The target is the protein component of ribonuclease P from Tepidimonas, part of the enzyme that trims precursor tRNAs. Its binding site combines a hydrophobic patch with an arginine-rich rim.

Target sequence: MVRARPVPPSSPTLTHARVQPLRRRAQFEAVLASPPMVQTAHFALHGRLWSADDAAWRATFGAPGPWLGLVVPRRWARRAVTRNAIKRQVRAVAALHPPPAGAWVVRLKRAWPTSEFPSATSAPLRRAVRAELLQLLAQRLPQRLTAHRAQEPAC

The starting design is a 70-residue minibinder: MKISEEELEKILYTIHKKGLRKFMDKYFDEDDDDDDDDDLDDFFDKLSIFFEIWEKLYSSVKKAYKKIYN

Folding the sequences together gives this model.
Amino acid sequence: MVRARPVPPSSPTLTHARVQPLRRRAQFEAVLASPPMVQTAHFALHGRLWSADDAAWRATFGAPGPWLGLVVPRRWARRAVTRNAIKRQVRAVAALHPPPAGAWVVRLKRAWPTSEFPSATSAPLRRAVRAELLQLLAQRLPQRLTAHRAQEPAC
Amino acid sequence: MKISEEELEKILYTIHKKGLRKFMDKYFDEDDDDDDDDDLDDFFDKLSIFFEIWEKLYSSVKKAYKKIYN
């Protein structure tokens, strides 16, 4: 190593909390037991919002999050280069548009047709994936959370 | 008496949660939750089968509900 690695930027604010990965099967199960909050054609987003009243949270996840798990099955993306490209895109979009404190899973639920996307890493495929993830994380999730909040005060 | 769509959703996702719990118990041991590898590909592949079956069931029940109450 020719020079020291730069230290991560330190920020005293919590407005830029880093998204942490889910790693354990039990963590994935705890999130996937709930219905998707939002979906697109190829992705489902499951979520469990953090609450101080959730007595089991610390044992399952520890910190409030946000935690992010990625379910990218070989069945829907046969080649590893494709799966890794999708995972990188999910992490990048989630860093720009982090979900609130809680535990979240992005699940690939359908393959792209090879007739339209014969290359596993083509620019058209990357753009299609990116567009759907922005729709999922930057548009549909905030809209659902705003609608959810509006319903809670009525009860 | 009619069951609302909201009540149906609660019933269906109670079934989903129990089904997922049973799926996890049948196909995964606690010893298999070995974090050393970070290799979850087999787990995700089996989950994809569970979710495909669940989503077909869910869709069929929603269609039947509409036929009963339309």

On the target, F28, L32, A33 and V71 contribute to the patch, while R23, R24, R25, R74, R75 and R107 supply positive charge. The binder presents two helices joined by an acidic loop. All structures and binding effects here are computed by a model, not measured. Each variant is compared with its parent, the best design so far, beginning with the starting design.

## Variant 1: position 47

Changing L to G at position 47 sharply decreases predicted affinity. The leucine, in the binder's second helix, only grazes target L32, and glycine makes no lasting contact. Nearby, binder F43 loses target F28, F44 loses L70, and D45 loses its salt bridge to R74. Leucine probably supports the helix and its neighbors, which flexible glycine does poorly.

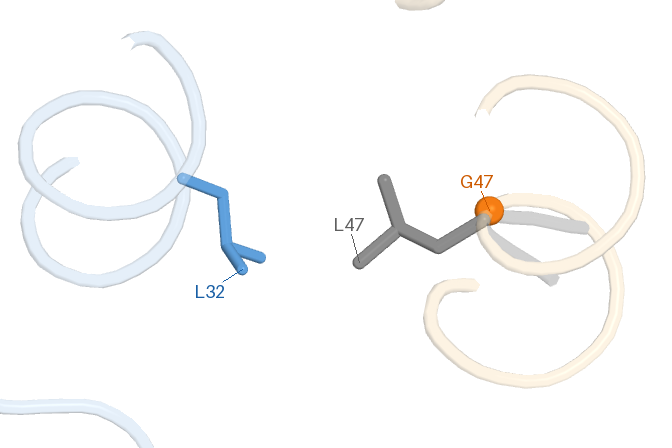
L to G at position 47 near target L32, with the old side chain gray, the new one orange and target residues blue. Each close-up shows one of several predicted models, with close polar atoms joined by dashes; a bond that most other predictions lack is treated as absent in the text.

## Variant 2: positions 13 and 55

With Y to F at position 13 and E to K at position 55, predicted binding is essentially unchanged. Phenylalanine rests on target P35 as tyrosine does, suggesting the hydroxyl is dispensable. The salt bridges from binder E55 to target R107 and from E52 to R75 both disappear, so neither seems essential.

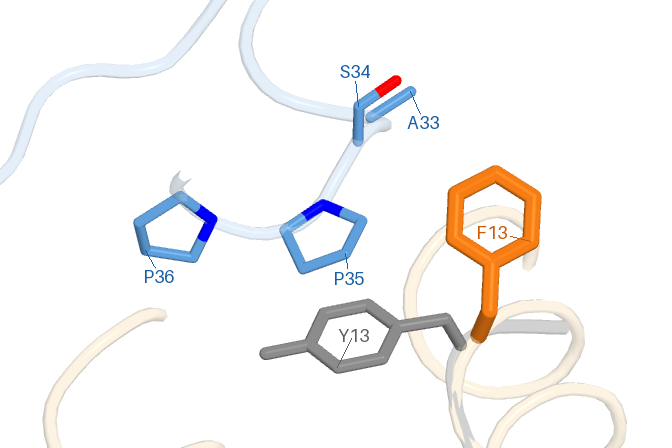
Y to F at position 13, beside target S34 and P35.

## Variant 3: positions 13 and 32

Pairing Y to A at position 13 with D to Y at position 32 is disfavored by the calculation. Alanine no longer reaches target P35. In the binder's loop, tyrosine packs against target R25 in place of a backbone hydrogen bond, and D34 picks up target R24. Uncovering P35 may be the cost, but either change could be responsible.

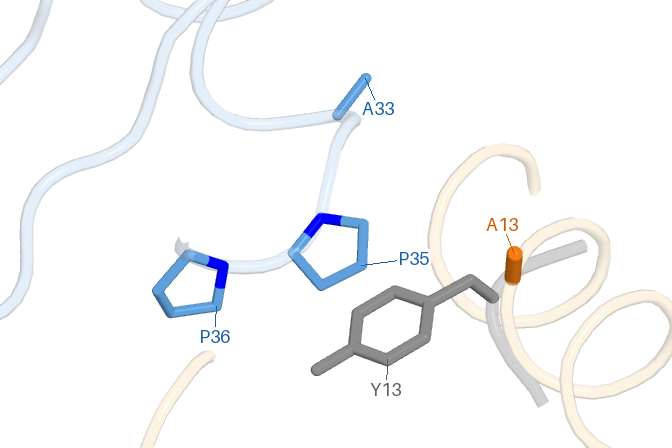
Y to A at position 13, near target A33, P35 and P36.

## Variant 4: positions 20 and 32

A variant carrying L to K at position 20 and D to E at position 32 is much less likely to bind, by the model. Leucine in the first helix covers target E29, L32 and A33, whereas lysine keeps only L32. Glutamate loses the backbone hydrogen bond to target R25, and binder M24 and F43 also shed contacts. A charge plausibly fits this largely nonpolar spot badly, though the changes are not separated.

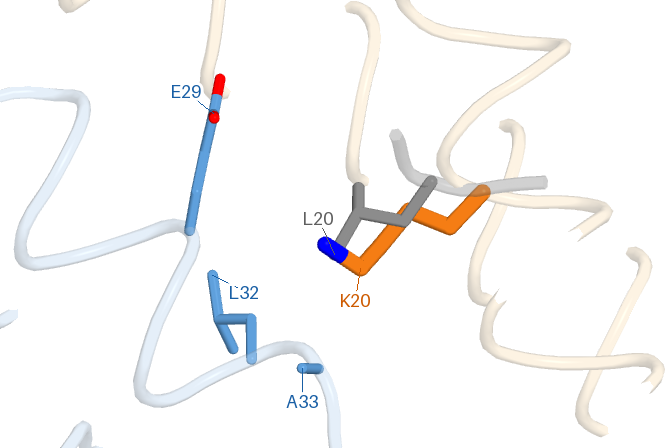
L to K at position 20, facing target E29, L32 and A33.

## Variant 5: positions 20 and 43

Together, L to F at position 20 and F to R at position 43 are predicted to destabilize the complex severely. Phenylalanine retains leucine's partners. At binder position 43, however, a ring lying against target R25 and F28 becomes a positive charge close to R25. Repulsion is a likely contributor, and new polar contacts to target R74 and R75 do not compensate.

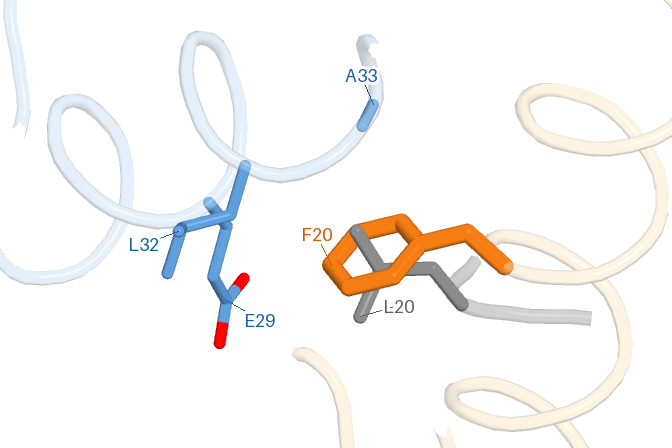
L to F at position 20, against target E29, L32 and A33.

## Variant 6: position 47

Predicted affinity decreases greatly with L to K at position 47. The model finds no reliable bound arrangement, so there are no new contacts to interpret. Since glycine also fares badly, this position seems to need hydrophobic bulk despite its slight contact with target L32.

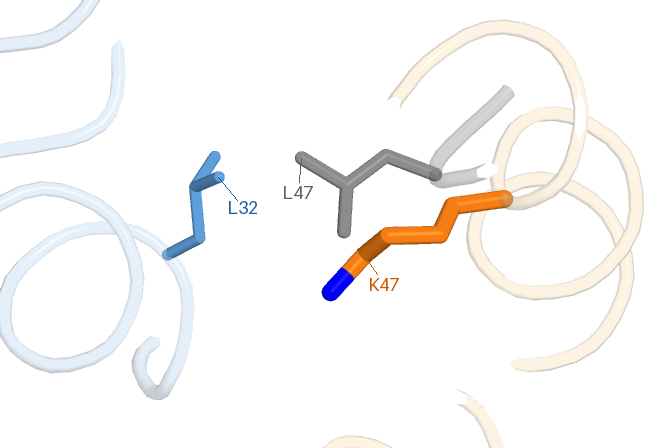
L to K at position 47, near target L32.

## Variant 7: position 52

E to Q at position 52 leaves predicted binding about the same. In the second helix, a salt bridge to target R75 becomes a hydrogen bond to the same arginine. Negative charge appears optional here, consistent with variant 2.

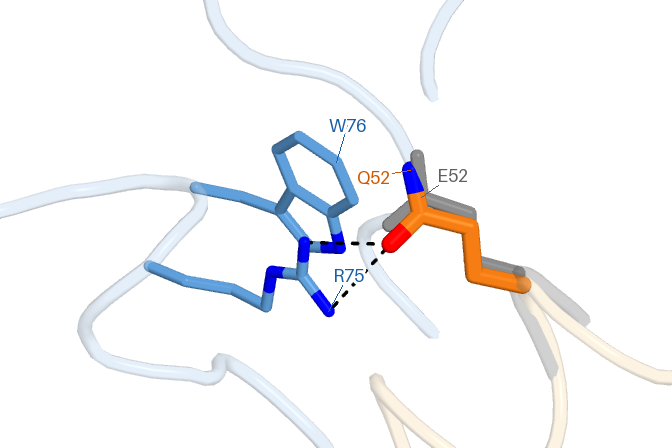
E to Q at position 52, beside target R75 and W76.

## Variant 8: positions 13 and 43

Predicted binding is reduced by Y to I at position 13 combined with F to W at position 43. Isoleucine still meets target P35, and tryptophan adds target E29 to the R25 and F28 contacts. Binder H16 gains S34 and P35 on the target, while M24 loses R25. The larger ring may crowd its neighbors, but the contacts offer no clear explanation.

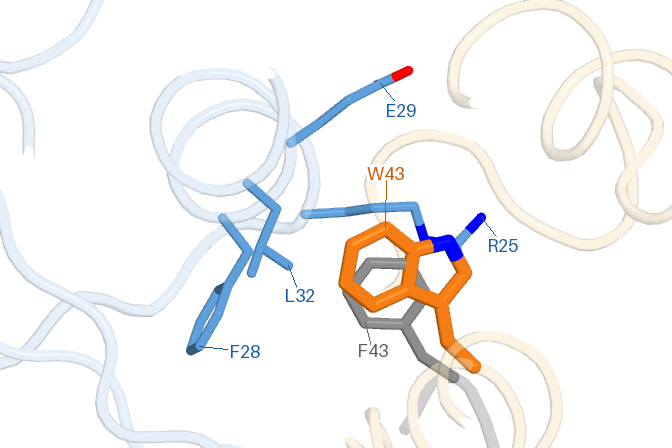
F to W at position 43, among target R25, F28, E29 and L32.

## Variant 9: positions 32 and 40

The calculation is roughly indifferent to D to N at position 32 with L to F at position 40. Asparagine gives up the backbone hydrogen bond to target R25. Phenylalanine settles against target R24, R25 and F28, where leucine makes only glancing contact. These loop changes may offset each other, or both may matter little.

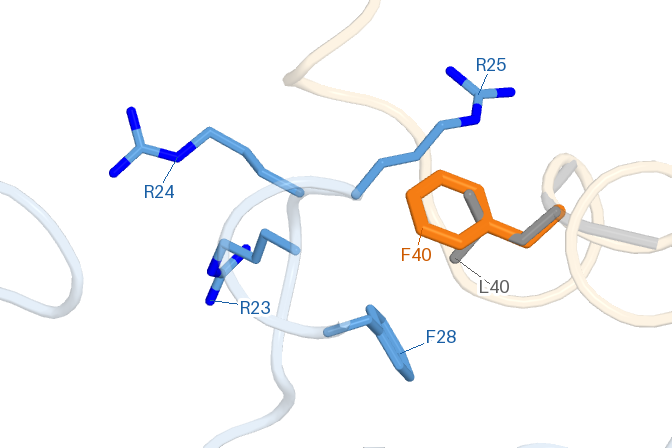
L to F at position 40, near target R24, R25 and F28.

## Variant 10: position 43

On its own, F to Y at position 43 decreases predicted affinity. Firm packing against target R25 and F28 fades to a light touch. The added hydroxyl probably makes the ring harder to accommodate. With variants 5 and 8, this suggests a snug site that suits a plain nonpolar ring.

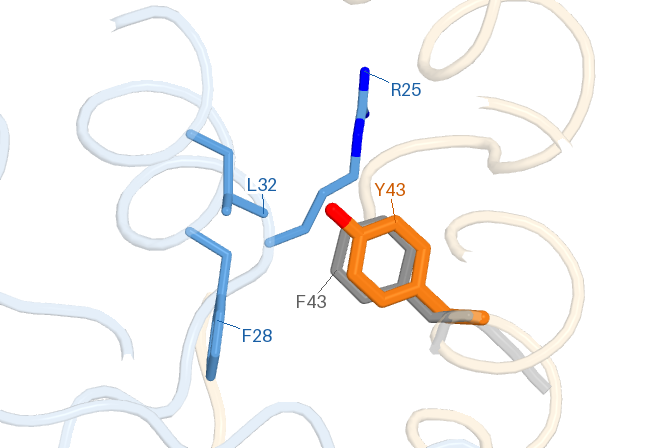
F to Y at position 43, beside target R25, F28 and L32.

## Variant 11: position 49

Predicted affinity holds about steady after I to F at position 49. Either side chain merely brushes target R75, so the extra bulk seems to find little to cover. Binder D34 gains a salt bridge to target R25 and F44 reaches P73, without evident benefit.

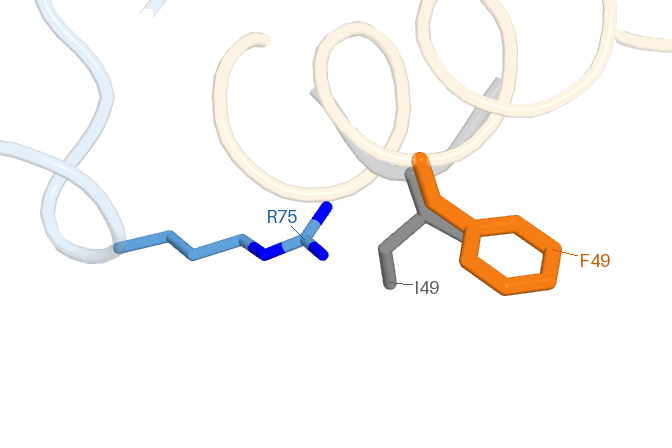
I to F at position 49, near target R75.

## Variant 12: positions 20 and 35

The combination of L to S at position 20 and D to N at position 35 is strongly disfavored by the calculation. Serine hardly reaches target L32 and A33. Binder R21 loses its salt bridge to target E29, and M24 and F44 lose some packing, although asparagine gains backbone hydrogen bonding with target R23. Every replacement of L20 accompanies a large predicted loss, which points to leucine's fit, though each comes with a second change.

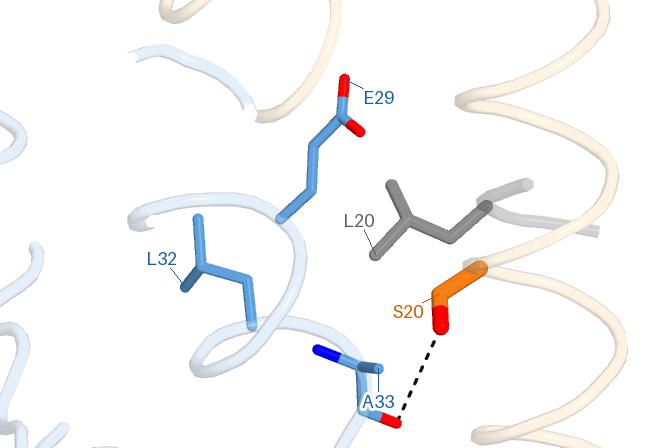
L to S at position 20, opposite target E29, L32 and A33.

## Variant 13: position 28

With F to W at position 28, predicted affinity increases. The old ring in the binder's loop contacts only target R25, while tryptophan spans target R24, R25 and F28. A broad indole suits both arginine side chains and aromatic neighbors, which plausibly explains the gain.

The surroundings shift too. Binder M24 reaches target F28, and D25 and D41 form salt bridges to target R25 and R83. Binder F43 leaves target R25 and F28, and F44 leaves L70. This variant becomes the parent.

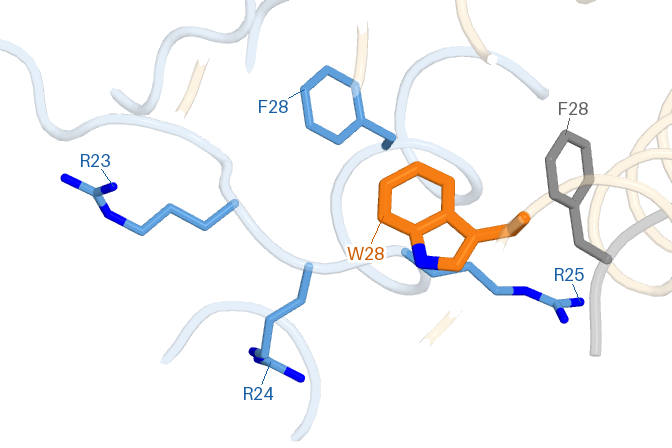
F to W at position 28 of the binder, against target R24, R25 and F28.

## Variant 14: positions 38 and 52

Adding D to Q at position 38 and E to F at position 52 improves predicted binding. In the loop, a salt bridge to target K87 gives way to glutamine packing on R23 and hydrogen bonding to its backbone. Phenylalanine trades the salt bridge with target R75 for aromatic packing on W76.

Binder R21 and D33 gain hydrogen bonds involving target R25, while D45 and S48 each give one up, at target R74 and R75. Close fit may be worth more than these exposed charge pairs, but neither change can take sole credit. Both carry forward in the new parent.

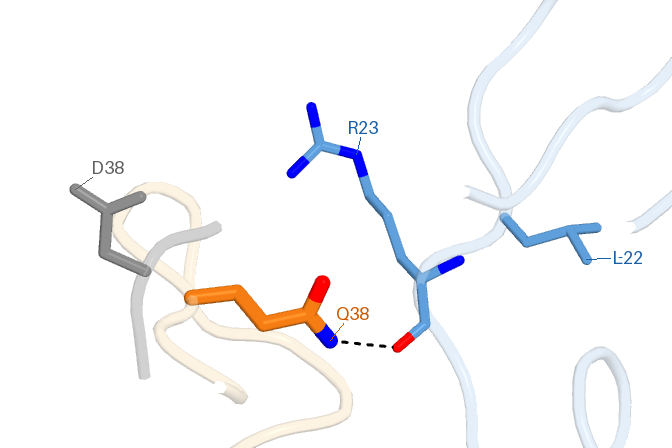
D to Q at position 38 near target L22 and R23, with the old binder laid onto the new pose.

## Variant 15: positions 24 and 52

M to F at position 24, together with F to E at position 52, leaves predicted binding effectively unchanged. Phenylalanine in the first helix covers target R25, F28 and E29, just as methionine does. Glutamate gives up target W76 and restores the R75 salt bridge. This hints that Q38 matters more than F52 in the previous gain, unless F24 masks a loss. The parent stays.

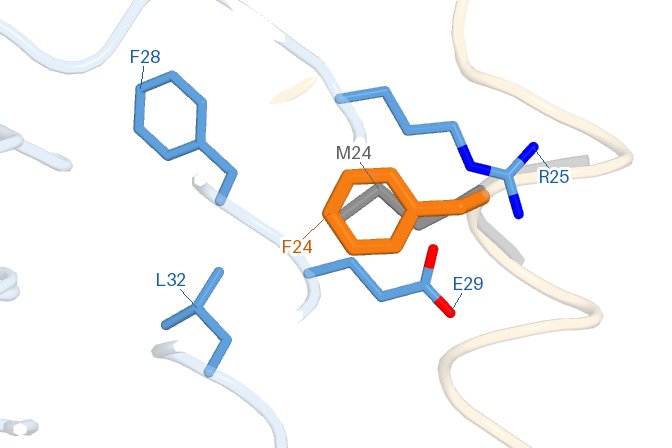
M to F at position 24, facing target R25, F28 and E29.

## Variant 16: positions 13 and 24

A design with Y to W at position 13 and M to F at position 24 is about as likely to bind as the parent, by the model. Tryptophan keeps target P35 but not S34, and phenylalanine again matches methionine's contacts. Both positions appear to tolerate other large hydrophobic side chains. Neither change is kept.

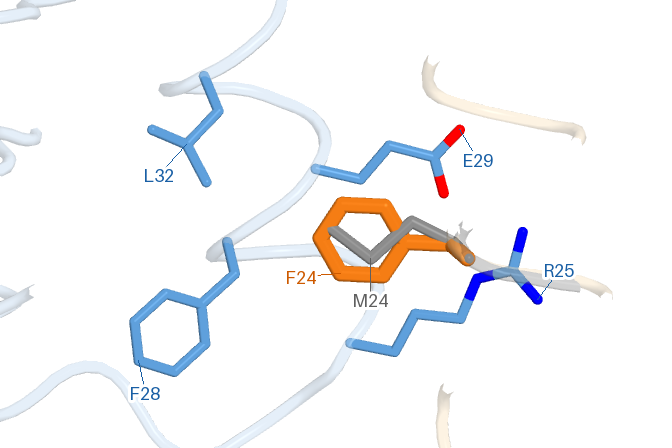
M to F at position 24, beside target R25, F28, E29 and L32.

## What the target wants

The best design is variant 14: MKISEEELEKILYTIHKKGLRKFMDKYWDEDDDDDDDQDLDDFFDKLSIFFFIWEKLYSSVKKAYKKIYN

It carries W28, Q38 and F52. Its predicted binding is greatly improved over the start, and the model is confident in its interface.

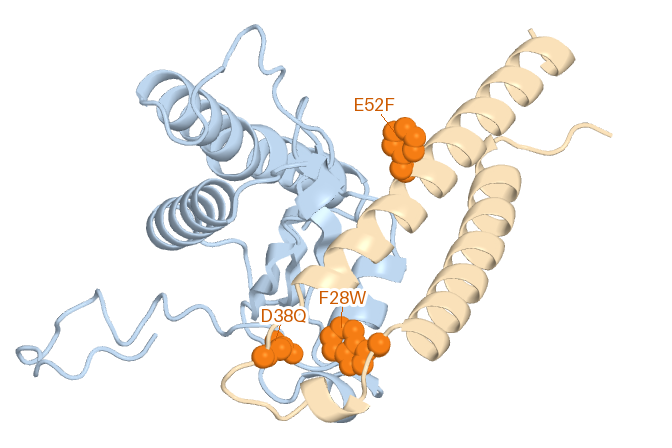
The whole final complex, with the target pale blue, the binder pale orange and side chains that differ from the start as orange spheres.

The predictions favor a hydrophobic center: binder L20 over target L32 and A33, F44 against target F28 and V71, and F51 against target L32, H46 and R107, although F44 and F51 are never varied. Binder L47 and F43 are best retained, probably in part as supports. Aromatics suit binder position 13, and methionine or phenylalanine suits position 24.

At the rim, the clearest predicted gain comes from binder W28 spread across target R24, R25 and F28. Glutamine at position 38, reaching the backbone of target R23, is favored together with F52, although position 52 also accepts glutamate or glutamine. Acidic binder residues such as D25, D41 and D45 complement the target's positive charges, yet several individual salt bridges appear expendable.

The calculations argue against glycine or lysine at binder position 47 and tyrosine at position 43. Less directly, they also disfavor replacing L20, shrinking position 13 to alanine, and placing tryptophan or a positive charge at position 43, beside target R25.